# Editing an antibody against a BspA family surface protein

A tryptophan sits on a helix of the BspA family leucine-rich repeat surface protein of Acinetobacter baumannii, offering a broad ring to lean on and a nitrogen that can donate a hydrogen bond. It marks the site addressed here by an antibody Fv, a pair of heavy and light variable domains. Every structure in this account is predicted, and every verdict on binding is computed from those models rather than measured.

Target sequence: NKPINDWDIRNVLSFRGFMQGATSFNQDLSTWPAKFNVNSDIADVSAAPNWSTENYDQYLNALWLDVGTTRQNEWATGTSPRTIYALAKRSAASQAAVSGLIGAGWTIVDGGLV

Starting design: VH: QVQLQQSGAELVKPGASVKLSCKASGYDISLFNMYWVKQRPGQGLEWIGEIKPFIDKTNFNEKFKSKATLTVDKSSSTAYMQLSSLTSEDSAVYYCTRQFRKRYWGQGTLVTVSA VL: DIQMTQSPASLSVSVGETVTITCRASENVGKLFAWYQQKQGKSPQLLVYAASKLEDGVPSRFSGSGSGTQYSLKINSLQSEDFGSYYCQHSSKDSMTFGGGTKLEIK

A model of the two together, with the target as the first chain:
């Protein structure tokens, strides 16, 4: 569970299987959405089996900030599937972000609300 | 179904102000950016500015920075643009638009500035 | 500011002909580029986004191409409903600029 929040991921095009077996992972990845390549398959970034509700909420909020606001136009050009897969539960703190992502056509499969 | 319904035509005098409305339905207006566009008769489309309700920020074409003010009222699901110190050059159709993967436009509001 | 030079300003053509409209950006706008159609008295309608991707419901006779600073909209086998004005648009640098427009008239 080493810190990875400052990794340079701008050229990564797929995170498929990224969290496979990452049972001890519980880091804040809220700095990552602004770095994603808009053509990347990011569904599995959020798939850590023991990710806390707090870290998942923060990730979703940062994701919607980027997708719906700061890089809105860039995300609109991308061709990758827009899916989030997670085992974590989220709280009311990320409800607006989830509503925004769904309204933007994203599919979210997660543990639901706490 | 997303819809943007704009307020009706305005006939106003030079020097006055006007406040145009754009009512959003079918989505949460506080989550998506909203843009305003001007089109004078027989002319092309000209961007005025945008409001980003999620982070409470606005961004303007420099030409319109002192002319236009943009706000959003979440409780009424309505975006507003106020135009100040009107002149005949402000006579135009004004559109609101949500510019994301799916793009939605209001029907336009005609503003006529006449002495 | 990124300038958009669209040509031609007007075009008179017959049904069945092929039309090409071009747009030049003063700097690289990449895939942050779109084409709109506007019928008289109506709001603009998106035809092409991301420079080359066709919006849902737009007939396949429309196609967009280009990258960097040079972009084109092509209409194959023009139909009578294709009359109107066409605008290119960039959305680079958190801003928006439209080209001057092309009025497409039937001959």
């Amino acid at each position: 569970n080493k810190p990875i929040n400052d990794w340079d991921i701008r050229n990564v095009l797929s995170f498929r299987g990224f969290m496979q077996g990452a049972t001890s992972f519980n880091q804040d990845l809220s700095t990552w959405p602004a770095k994603f390549n808009v053509n990347s398959d990011i569904a599995d970034v959020s798939a850590a089996p023991n990710w806390s509700t707090e870290n998942y909420d923060q990730y979703l909020n940062a994701l919607w900030l980027d997708v719906g606001t700061t890089r809105q136009n860039e995300w609109a050009t991308g061709t990758s599937p827009r899916t989030i897969y997670a085992l974590a539960k989220r709280s009311a703190a990320s409800q607006a972000a989830v509503s925004g992502l769904i309204g933007a056509g994203w599919t979210i499969v997660d543990g639901g609300l706490v | 179904q997303v819809q943007l319904q704009q307020s009706g035509a305005e006939l106003v005098k030079p020097g006055a102000s006007v406040k145009l409305s754009c009512k959003a339905s079918g989505y949460d207006i506080s989550l998506f950016n909203m843009y305003w566009v001007k089109q004078r008769p027989g002319q092309g489309l000209e961007w005025i500015g945008e409001i980003k309700p999620f982070i409470d920020k606005t961004n303007f074409n420099e030409k319109f920075k002192s002319k236009a003010t943009l706000t959003v009222d979440k409780s009424s699901s309505t975006a507003y643009m106020q135009l100040s110190s009107l002149t005949s050059e402000d006579s135009a159709v004004y559109y609101c638009t949500r510019q994301f993967r799916k793009r939605y436009w209001g029907q336009g509001t005609l503003v006529t500035v006449s002495a | 500011d990124i300038q958009m030079t669209q040509s031609p300003a007007s075009l008179s053509v017959s049904v069945g002909e092929t039309v090409t409209i071009t747009c030049r950006a003063s700097e690289n706008v990449g895939k942050l580029f779109a084409w709109y159609q506007q019928k008289q008295g109506k709001s603009p309608q998106l035809l092409v986004y991301a420079a080359s991707k066709l919006e849902d419901g737009v007939p396949s006779r429309f196609s967009g191409s280009g990258s960097g600073t040079q972009y084109s909209l092509k209409i194959n086998s023009l139909q009578s409903e294709d009359f109107g004005s066409y605008y290119c648009q960039h959305s680079s640098k958190d801003s928006m600029t439209f080209g001057g427009g092309t009025k497409l008239e039937i001959k």

Heavy and light chain residues carry the prefixes H: and L:, and target residues have none. Numbering runs sequentially along each chain, without an antibody scheme. Each design is made from the running best, initially the starting design, and compared with it. Edits carry forward only when their design comes out ahead.

## Design 1: H:Leu31 to Phe

H:Leu31, in the CDR-H1 loop, rests against that tryptophan, Trp64, and against Ala96 and Ser99, while its backbone hydrogen-bonds to Trp64. With Phe here, the design comes out far behind in the prediction. No reliable binding pose emerges, perhaps because a rigid ring cannot fit where the smaller leucine does.

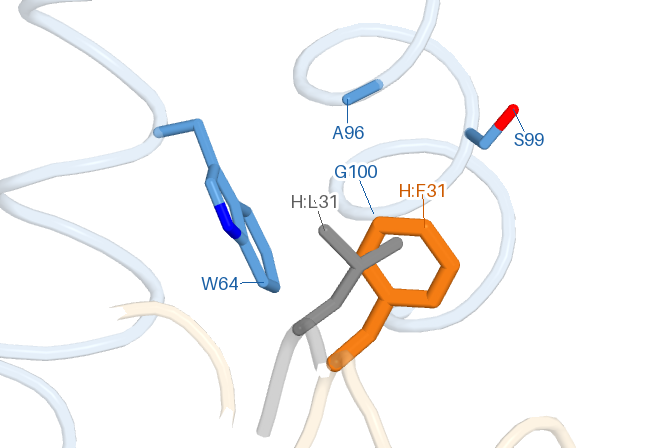
H:Leu31 to Phe near Trp64, Ala96 and Ser99, with the old side chain gray, the new one orange and target residues blue. Only one of the repeated predictions is pictured each time, with dashes for its possible hydrogen bonds; the text follows the consensus of the predictions, so the two can differ.

## Design 2: H:Leu31 to Phe, H:Asn33 to Leu, H:Phe54 to Ser

The same edit returns with two others. H:Asn33 hydrogen-bonds to Gln72, and H:Phe54, in CDR-H2, lies against Trp64 and Leu65. The trio underperforms badly in silico, again without a dependable pose. H:Leu31 to Phe does that alone, so its companions cannot be judged.

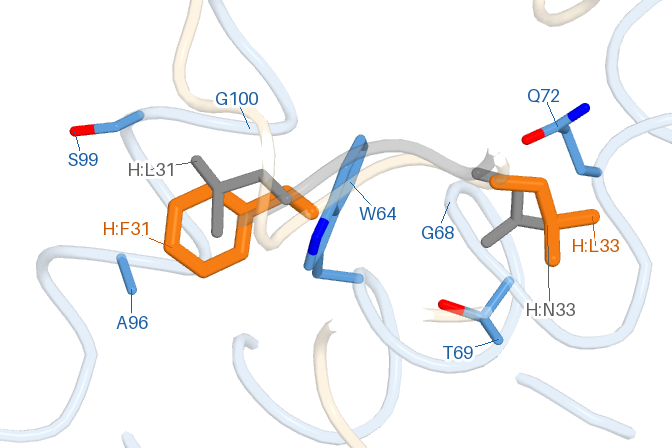
H:Leu31 to Phe and H:Asn33 to Leu, laid onto the earlier pose near Trp64, Thr69 and Gln72.

## Design 3: H:Phe100 to Tyr

This edit adds a hydroxyl to a CDR-H3 ring that touches Val67, Gln72 and Ala104. The design comes out ahead in the prediction and becomes the running best.

Of those partners, H:Tyr100 keeps only Gln72. Elsewhere, H:Tyr35 gains a hydrogen bond to Asn73 and L:Lys31 loses its packing against Thr77. A ring with a polar tip may better suit this partly polar patch, though the contacts do not settle it.

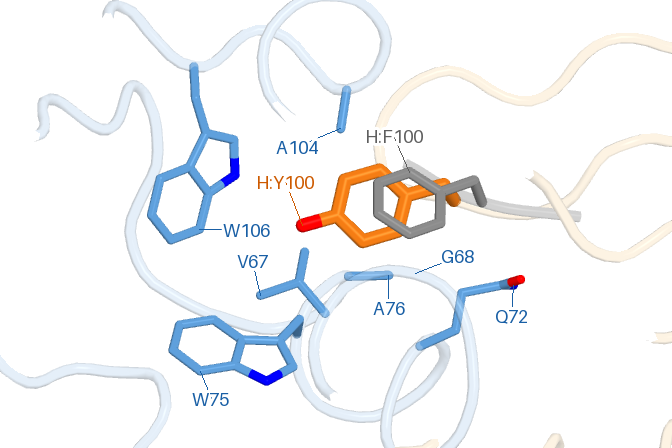
H:Phe100 to Tyr among Val67, Gly68, Gln72 and Ala104.

## Design 4: H:Phe32 to Asn

H:Phe32, in CDR-H1, covers Trp64, Gly100, Gly103 and Ala104. Swapping it for Asn puts the design far behind in the prediction, with no trustworthy placement on the target. Glycine and alanine leave a shallow helical surface that a flat ring can cover, and a small polar amide is probably a poor substitute.

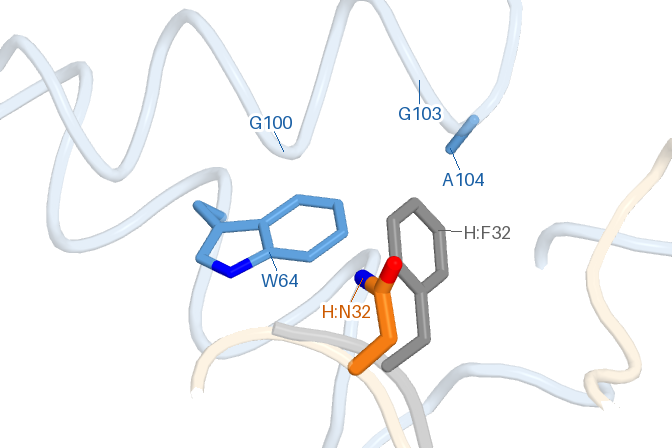
H:Phe32 to Asn beside Trp64, Gly100, Gly103 and Ala104.

## Design 5: L:Leu32 to Phe

In CDR-L1, L:Leu32 sits against Asn73 and Glu74. The Phe version underperforms in silico. It keeps both contacts and reaches Thr77, but H:Arg101 now lies near the target's Arg82. Repulsion between those positive charges may outweigh the added packing.

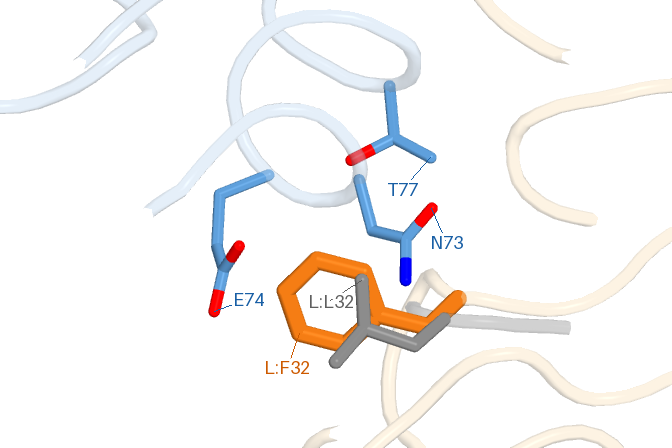
L:Leu32 to Phe next to Asn73, Glu74 and Thr77.

## Design 6: H:Leu31 to Asn, H:Tyr100 to Phe, L:Ser95 to Lys

H:Leu31 touches Trp64, Ala96 and Ser99, H:Tyr100 meets Gln72, and L:Ser95, in CDR-L3, grazes Asn73. Changing all three leaves the design far behind in the prediction, its pose uncertain. Losing a nonpolar contact while undoing the earlier tyrosine edit could explain this, but no single cause is isolated.

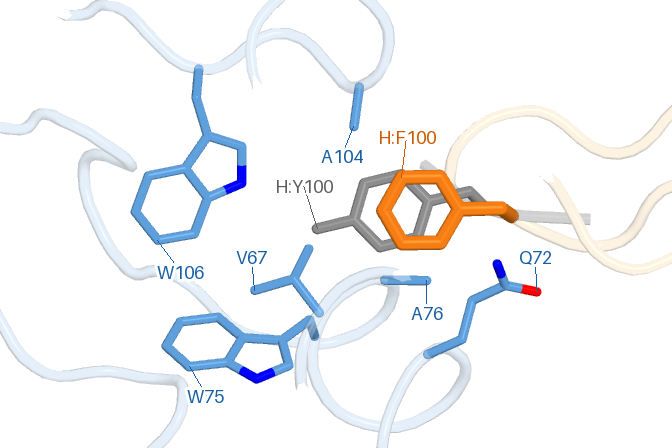
H:Tyr100 to Phe near Val67, Gln72 and Ala104.

## Design 7: H:Tyr100 to Lys, L:Leu32 to Ile, L:Tyr49 to Leu

H:Tyr100 leans on Gln72 and L:Leu32 on Asn73 and Glu74, while the framework residue L:Tyr49 just brushes Ala76. This design underperforms by a wide margin in silico and yields no convincing complex. A flexible, charged chain replacing the CDR-H3 ring is a plausible cause, although either light chain edit could contribute.

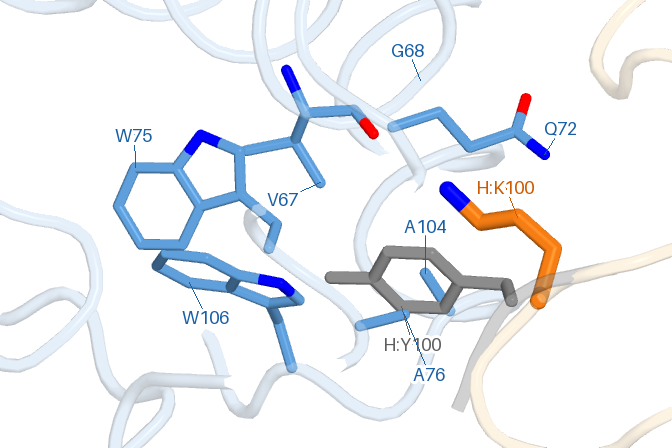
H:Tyr100 to Lys with Val67, Gln72 and Ala76 nearby.

## Design 8: H:Phe54 to Leu

Here the CDR-H2 ring against Trp64 and Leu65 gives way to a smaller side chain that is still hydrophobic. The design outperforms the running best in silico, so H:Leu54 is carried forward alongside H:Tyr100.

Leucine keeps the Leu65 contact and lets go of Trp64. A lost contact does not explain a gain, though less bulk might let the neighbouring loops settle more comfortably.

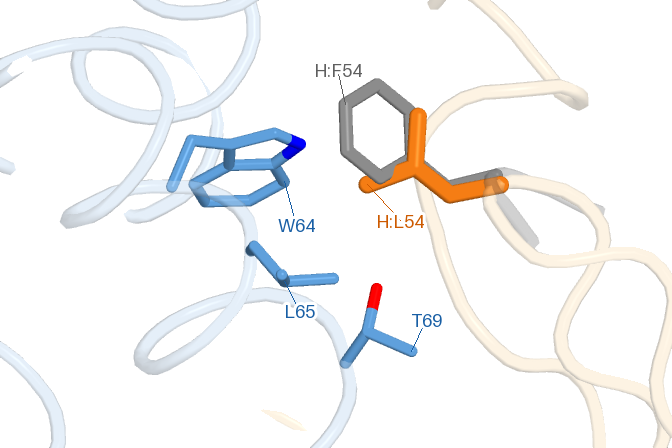
H:Phe54 to Leu beside Trp64, Leu65 and Thr69.

## Design 9: H:Arg98 to Lys, L:Lys31 to Gln, L:Ser91 to Asn

H:Arg98 skims Gly103 and L:Lys31 skims Thr77, while L:Ser91 touches Asn73 and hydrogen-bonds to it through its own backbone. In the prediction, the edited design comes out far behind.

L:Asn91 preserves the Asn73 contacts, L:Gln31 settles against Thr77, and H:Asn33 and H:Tyr100 gain packing. However, H:Lys98 has no stable contact, H:Phe32 leaves Gly100, and the hydrogen bonds from H:Leu31 to Trp64 and H:Tyr35 to Asn73 disappear. The cost may lie in disturbing CDR-H1, a loop that is not itself edited.

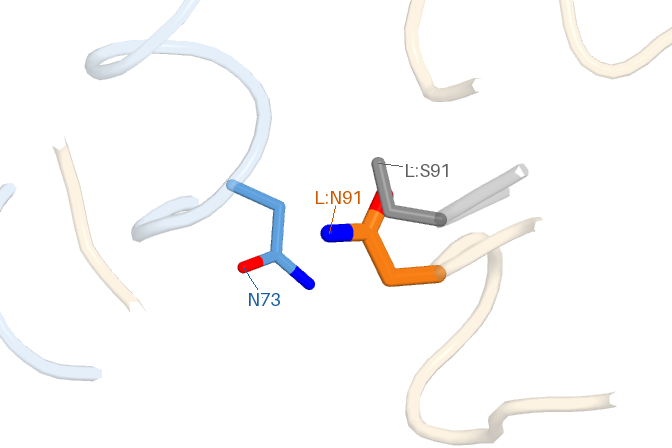
L:Ser91 to Asn next to Asn73.

## Design 10: H:Tyr100 to Thr, L:Tyr49 to Leu, L:Ser91 to Leu

In the running best, H:Tyr100 now touches Gly68 and Gln72 and hydrogen-bonds to the Gly68 backbone. L:Tyr49 grazes Ala76, and L:Ser91 engages Asn73. Replacing them produces a design that underperforms severely in silico, with no reliable pose. Threonine probably lacks the reach of tyrosine, but the light chain edits may share the blame.

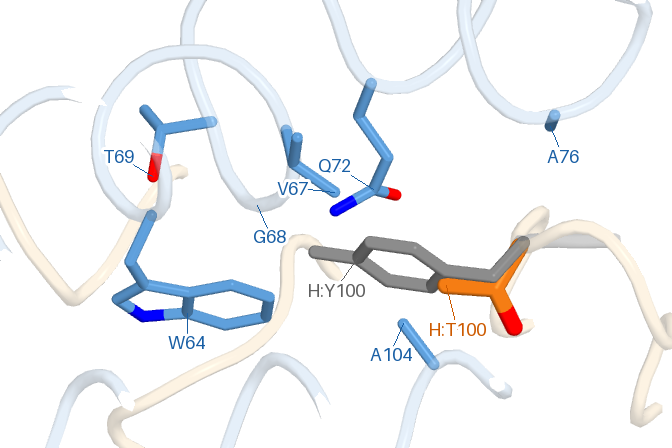
H:Tyr100 to Thr near Trp64, Gly68 and Gln72.

## Design 11: H:Tyr35 to Asn, H:Arg103 to Asp, L:Ser92 to Thr

H:Tyr35, in CDR-H1, hydrogen-bonds to Asn73. Neither H:Arg103 in CDR-H3 nor L:Ser92 in CDR-L3 touches the target consistently. The design comes out ahead in the prediction, and all three edits join the running best.

H:Asn35 and H:Asp103 make no lasting target contact, but the backbone of L:Thr92 bonds to Asn73. H:Lys52 gains a hydrogen bond to the Thr70 backbone, H:Leu54 reaches Thr69, and H:Tyr100 reaches Trp64. In exchange, packing is lost between H:Leu31 and Trp64, L:Leu32 and Asn73, and L:Ala50 and Thr77. Such scattered changes suggest that the Fv reseats itself, and the credit belongs to the combination.

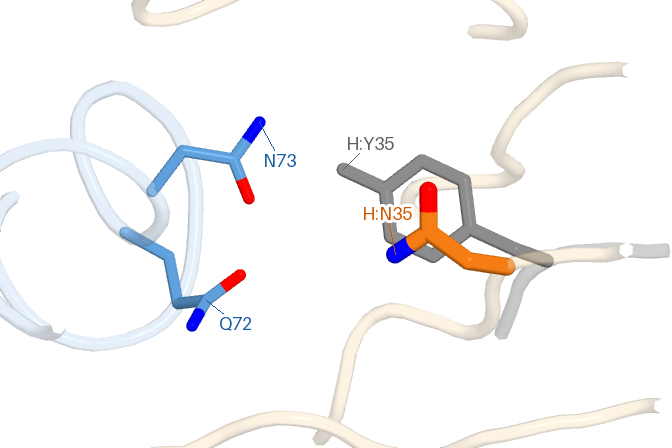
H:Tyr35 to Asn beside Gln72 and Asn73.

## Design 12: H:Tyr100 to His

H:Tyr100 now spans Trp64, Gly68, Gln72 and Ala104, retaining its bond to the Gly68 backbone. Histidine sends the design far behind in the prediction.

The smaller ring bonds to the Val67 backbone instead and gives up Trp64 and Ala104. H:Leu31 and H:Asn33 gain contacts, but H:Lys52 loses its bonds to Thr69 and Thr70, and H:Leu54 leaves Thr69. Tyrosine's length and hydroxyl seem to support a fit that extends to CDR-H2.

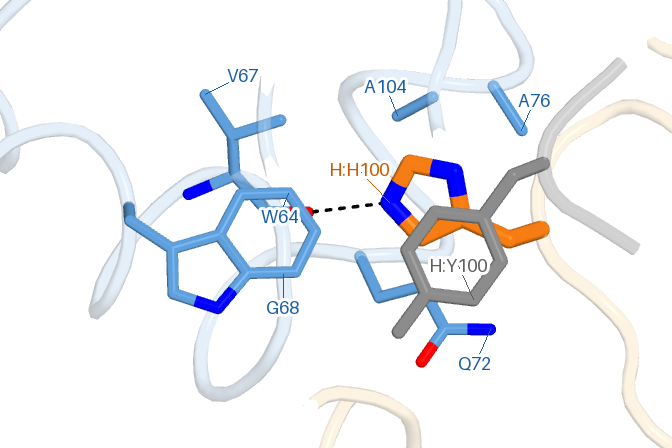
H:Tyr100 to His among Trp64, Val67, Gly68 and Gln72.

## Design 13: L:Met96 to Ser

L:Met96, in CDR-L3, makes only glancing contact with Asn73. Shortened to Ser, it gives a design that underperforms heavily in silico. The serine has no steady target partner, H:Lys52 loses its bond to Thr70, and H:Leu31 regains packing against Trp64. These shifts hardly explain so large a drop. Methionine may instead support the junction between the two antibody domains.

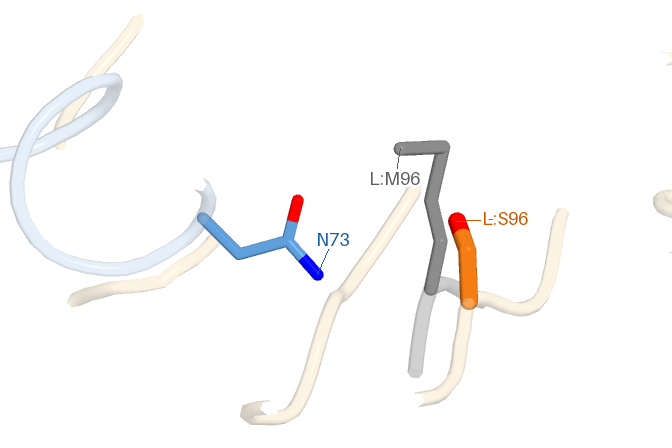
L:Met96 to Ser near Asn73.

## Design 14: H:Phe32 to Tyr, H:Leu54 to Asn, H:Arg101 to Lys

H:Phe32 covers Trp64 and the glycine-rich patch, and H:Leu54 touches Leu65 and Thr69. H:Arg101 hydrogen-bonds to the backbones of Trp75, Ala76 and Gly78 while lying against the like-charged Arg82. The design lands far behind in the prediction, without a credible pose. Lysine cannot match arginine's spread of hydrogen bond donors, and the other edits add polarity at largely nonpolar contacts. Any of these may contribute.

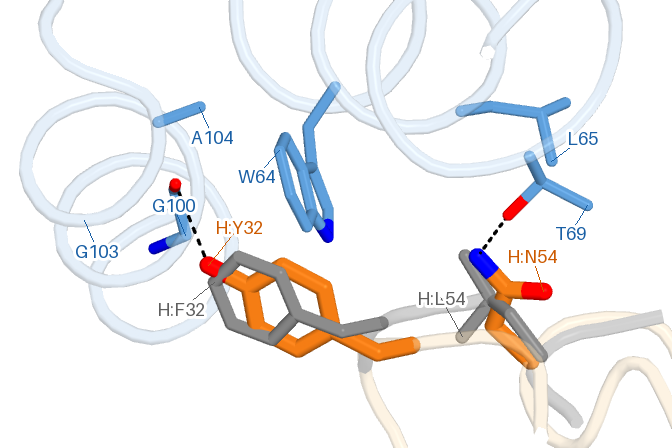
H:Phe32 to Tyr and H:Leu54 to Asn near Trp64, Leu65, Thr69 and Gly100.

## Design 15: L:Phe33 to Leu

L:Phe33 belongs to CDR-L1 and has no consistent contact with the target. In silico, the Leu variant underperforms sharply and cannot be placed with confidence. Target contacts offer no explanation, but the ring may brace the light domain from within.

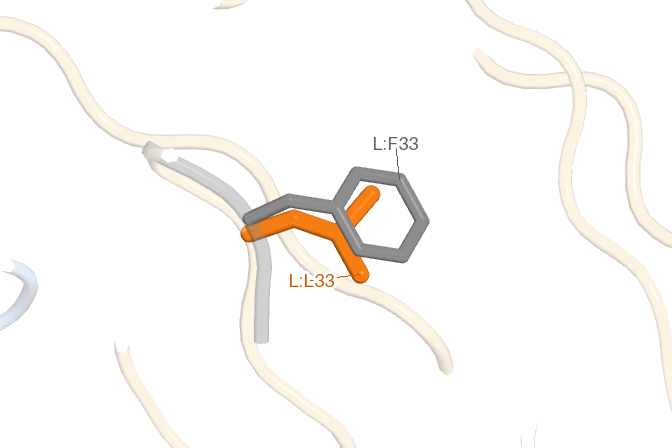
L:Phe33 to Leu laid onto the earlier pose, with no target residue close enough to draw.

## Design 16: H:Gln99 to Met

H:Gln99, in CDR-H3, uses its backbone to hydrogen-bond to Gln72. With Met, the design comes out about level in the prediction, and the edit is not kept. That bond survives, presumably because it needs no particular side chain, although H:Arg101 loses its bond to Trp75.

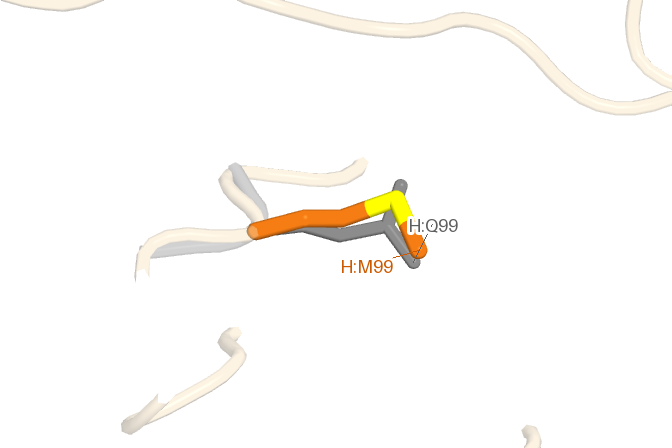
H:Gln99 to Met, with no target residue near enough to appear.

## Design 17: H:Phe32 to Tyr

The ring over Trp64, Gly100, Gly103 and Ala104 gains a hydroxyl, this time as a lone edit. The design comes out behind in the prediction. H:Tyr32 hydrogen-bonds to the backbones of Ser99 and Gly100 but loses Ala104. The new bonds may not repay the altered packing and the cost of stripping water from the hydroxyl. Together with the larger setback from Asn, this suggests a preference for a nonpolar ring.

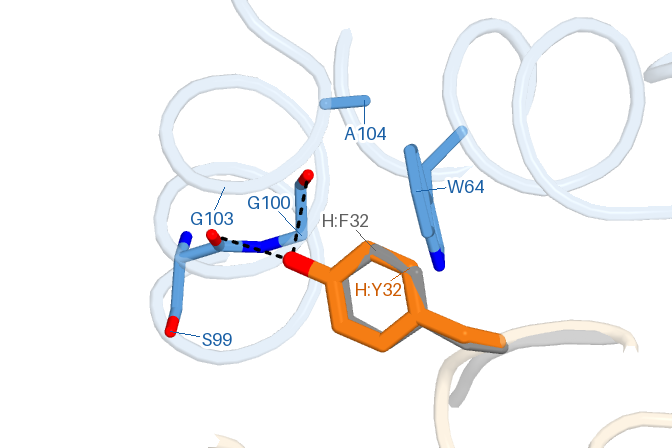
H:Phe32 to Tyr beside Trp64, Ser99, Gly100 and Ala104.

## Design 18: L:Ser95 to Asp

This edit puts a negative charge on a CDR-L3 residue that only brushes Asn73. The result underperforms in silico. L:Asp95 makes no stable target contact, and the bond from L:Thr92 to Asn73 is lost, possibly because the charge shifts the loop.

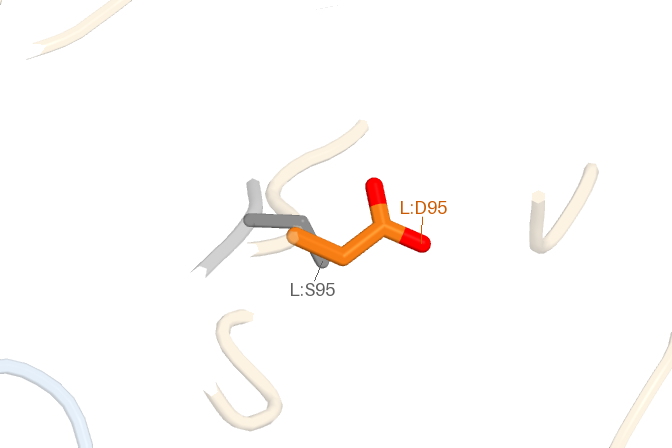
L:Ser95 to Asp, with no target residue within drawing range.

## What this target wants from a binder

The overall best is design 11, which comes out far ahead of the start in the prediction and has a confidently modelled interface. It carries H:Tyr35 to Asn, H:Phe54 to Leu, H:Phe100 to Tyr, H:Arg103 to Asp and L:Ser92 to Thr.

Final design: VH: QVQLQQSGAELVKPGASVKLSCKASGYDISLFNMNWVKQRPGQGLEWIGEIKPLIDKTNFNEKFKSKATLTVDKSSSTAYMQLSSLTSEDSAVYYCTRQYRKDYWGQGTLVTVSA VL: DIQMTQSPASLSVSVGETVTITCRASENVGKLFAWYQQKQGKSPQLLVYAASKLEDGVPSRFSGSGSGTQYSLKINSLQSEDFGSYYCQHSTKDSMTFGGGTKLEIK

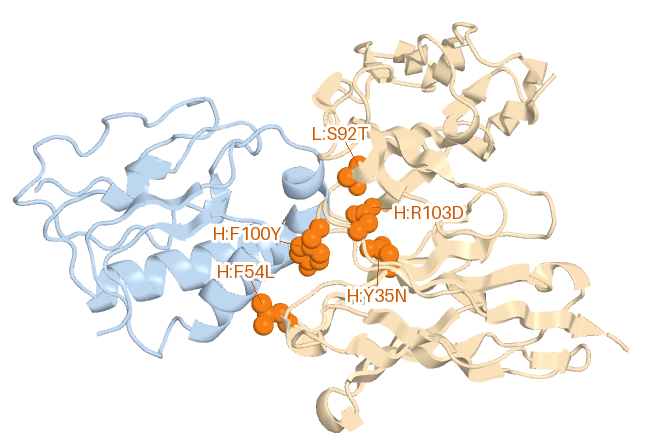
The whole final complex, with the target pale blue, the binder pale orange and side chains that differ from the start as orange spheres.

Around Trp64, the predictions favor hydrophobic side chains of carefully matched size: H:Phe32 over the glycine-rich helix surface, H:Leu31 beside Ala96, and H:Leu54 against Leu65 and Thr69. Both leucines do better than Phe. The favored ring in CDR-H3 is H:Tyr100, which reaches Trp64, Gln72 and Ala104 while bonding to the Gly68 backbone.

The polar side of the modelled interface relies largely on the target's backbone, which H:Lys52 engages at Thr69 and Thr70, H:Arg98 at Gly103, and H:Arg101 at Trp75, Ala76 and Gly78. These long hydrogen bond donors look worth keeping, though none is tested alone. Asn73 pairs with H:Glu50 and the backbone of L:Thr92.

The predictions disfavor added polarity at H:Phe32, a smaller replacement for H:Tyr100, Phe in place of H:Leu31 or L:Leu32, and Asp at L:Ser95. They also favor leaving L:Phe33 and L:Met96 intact, since trimming either is costly in silico even though they hardly meet the target.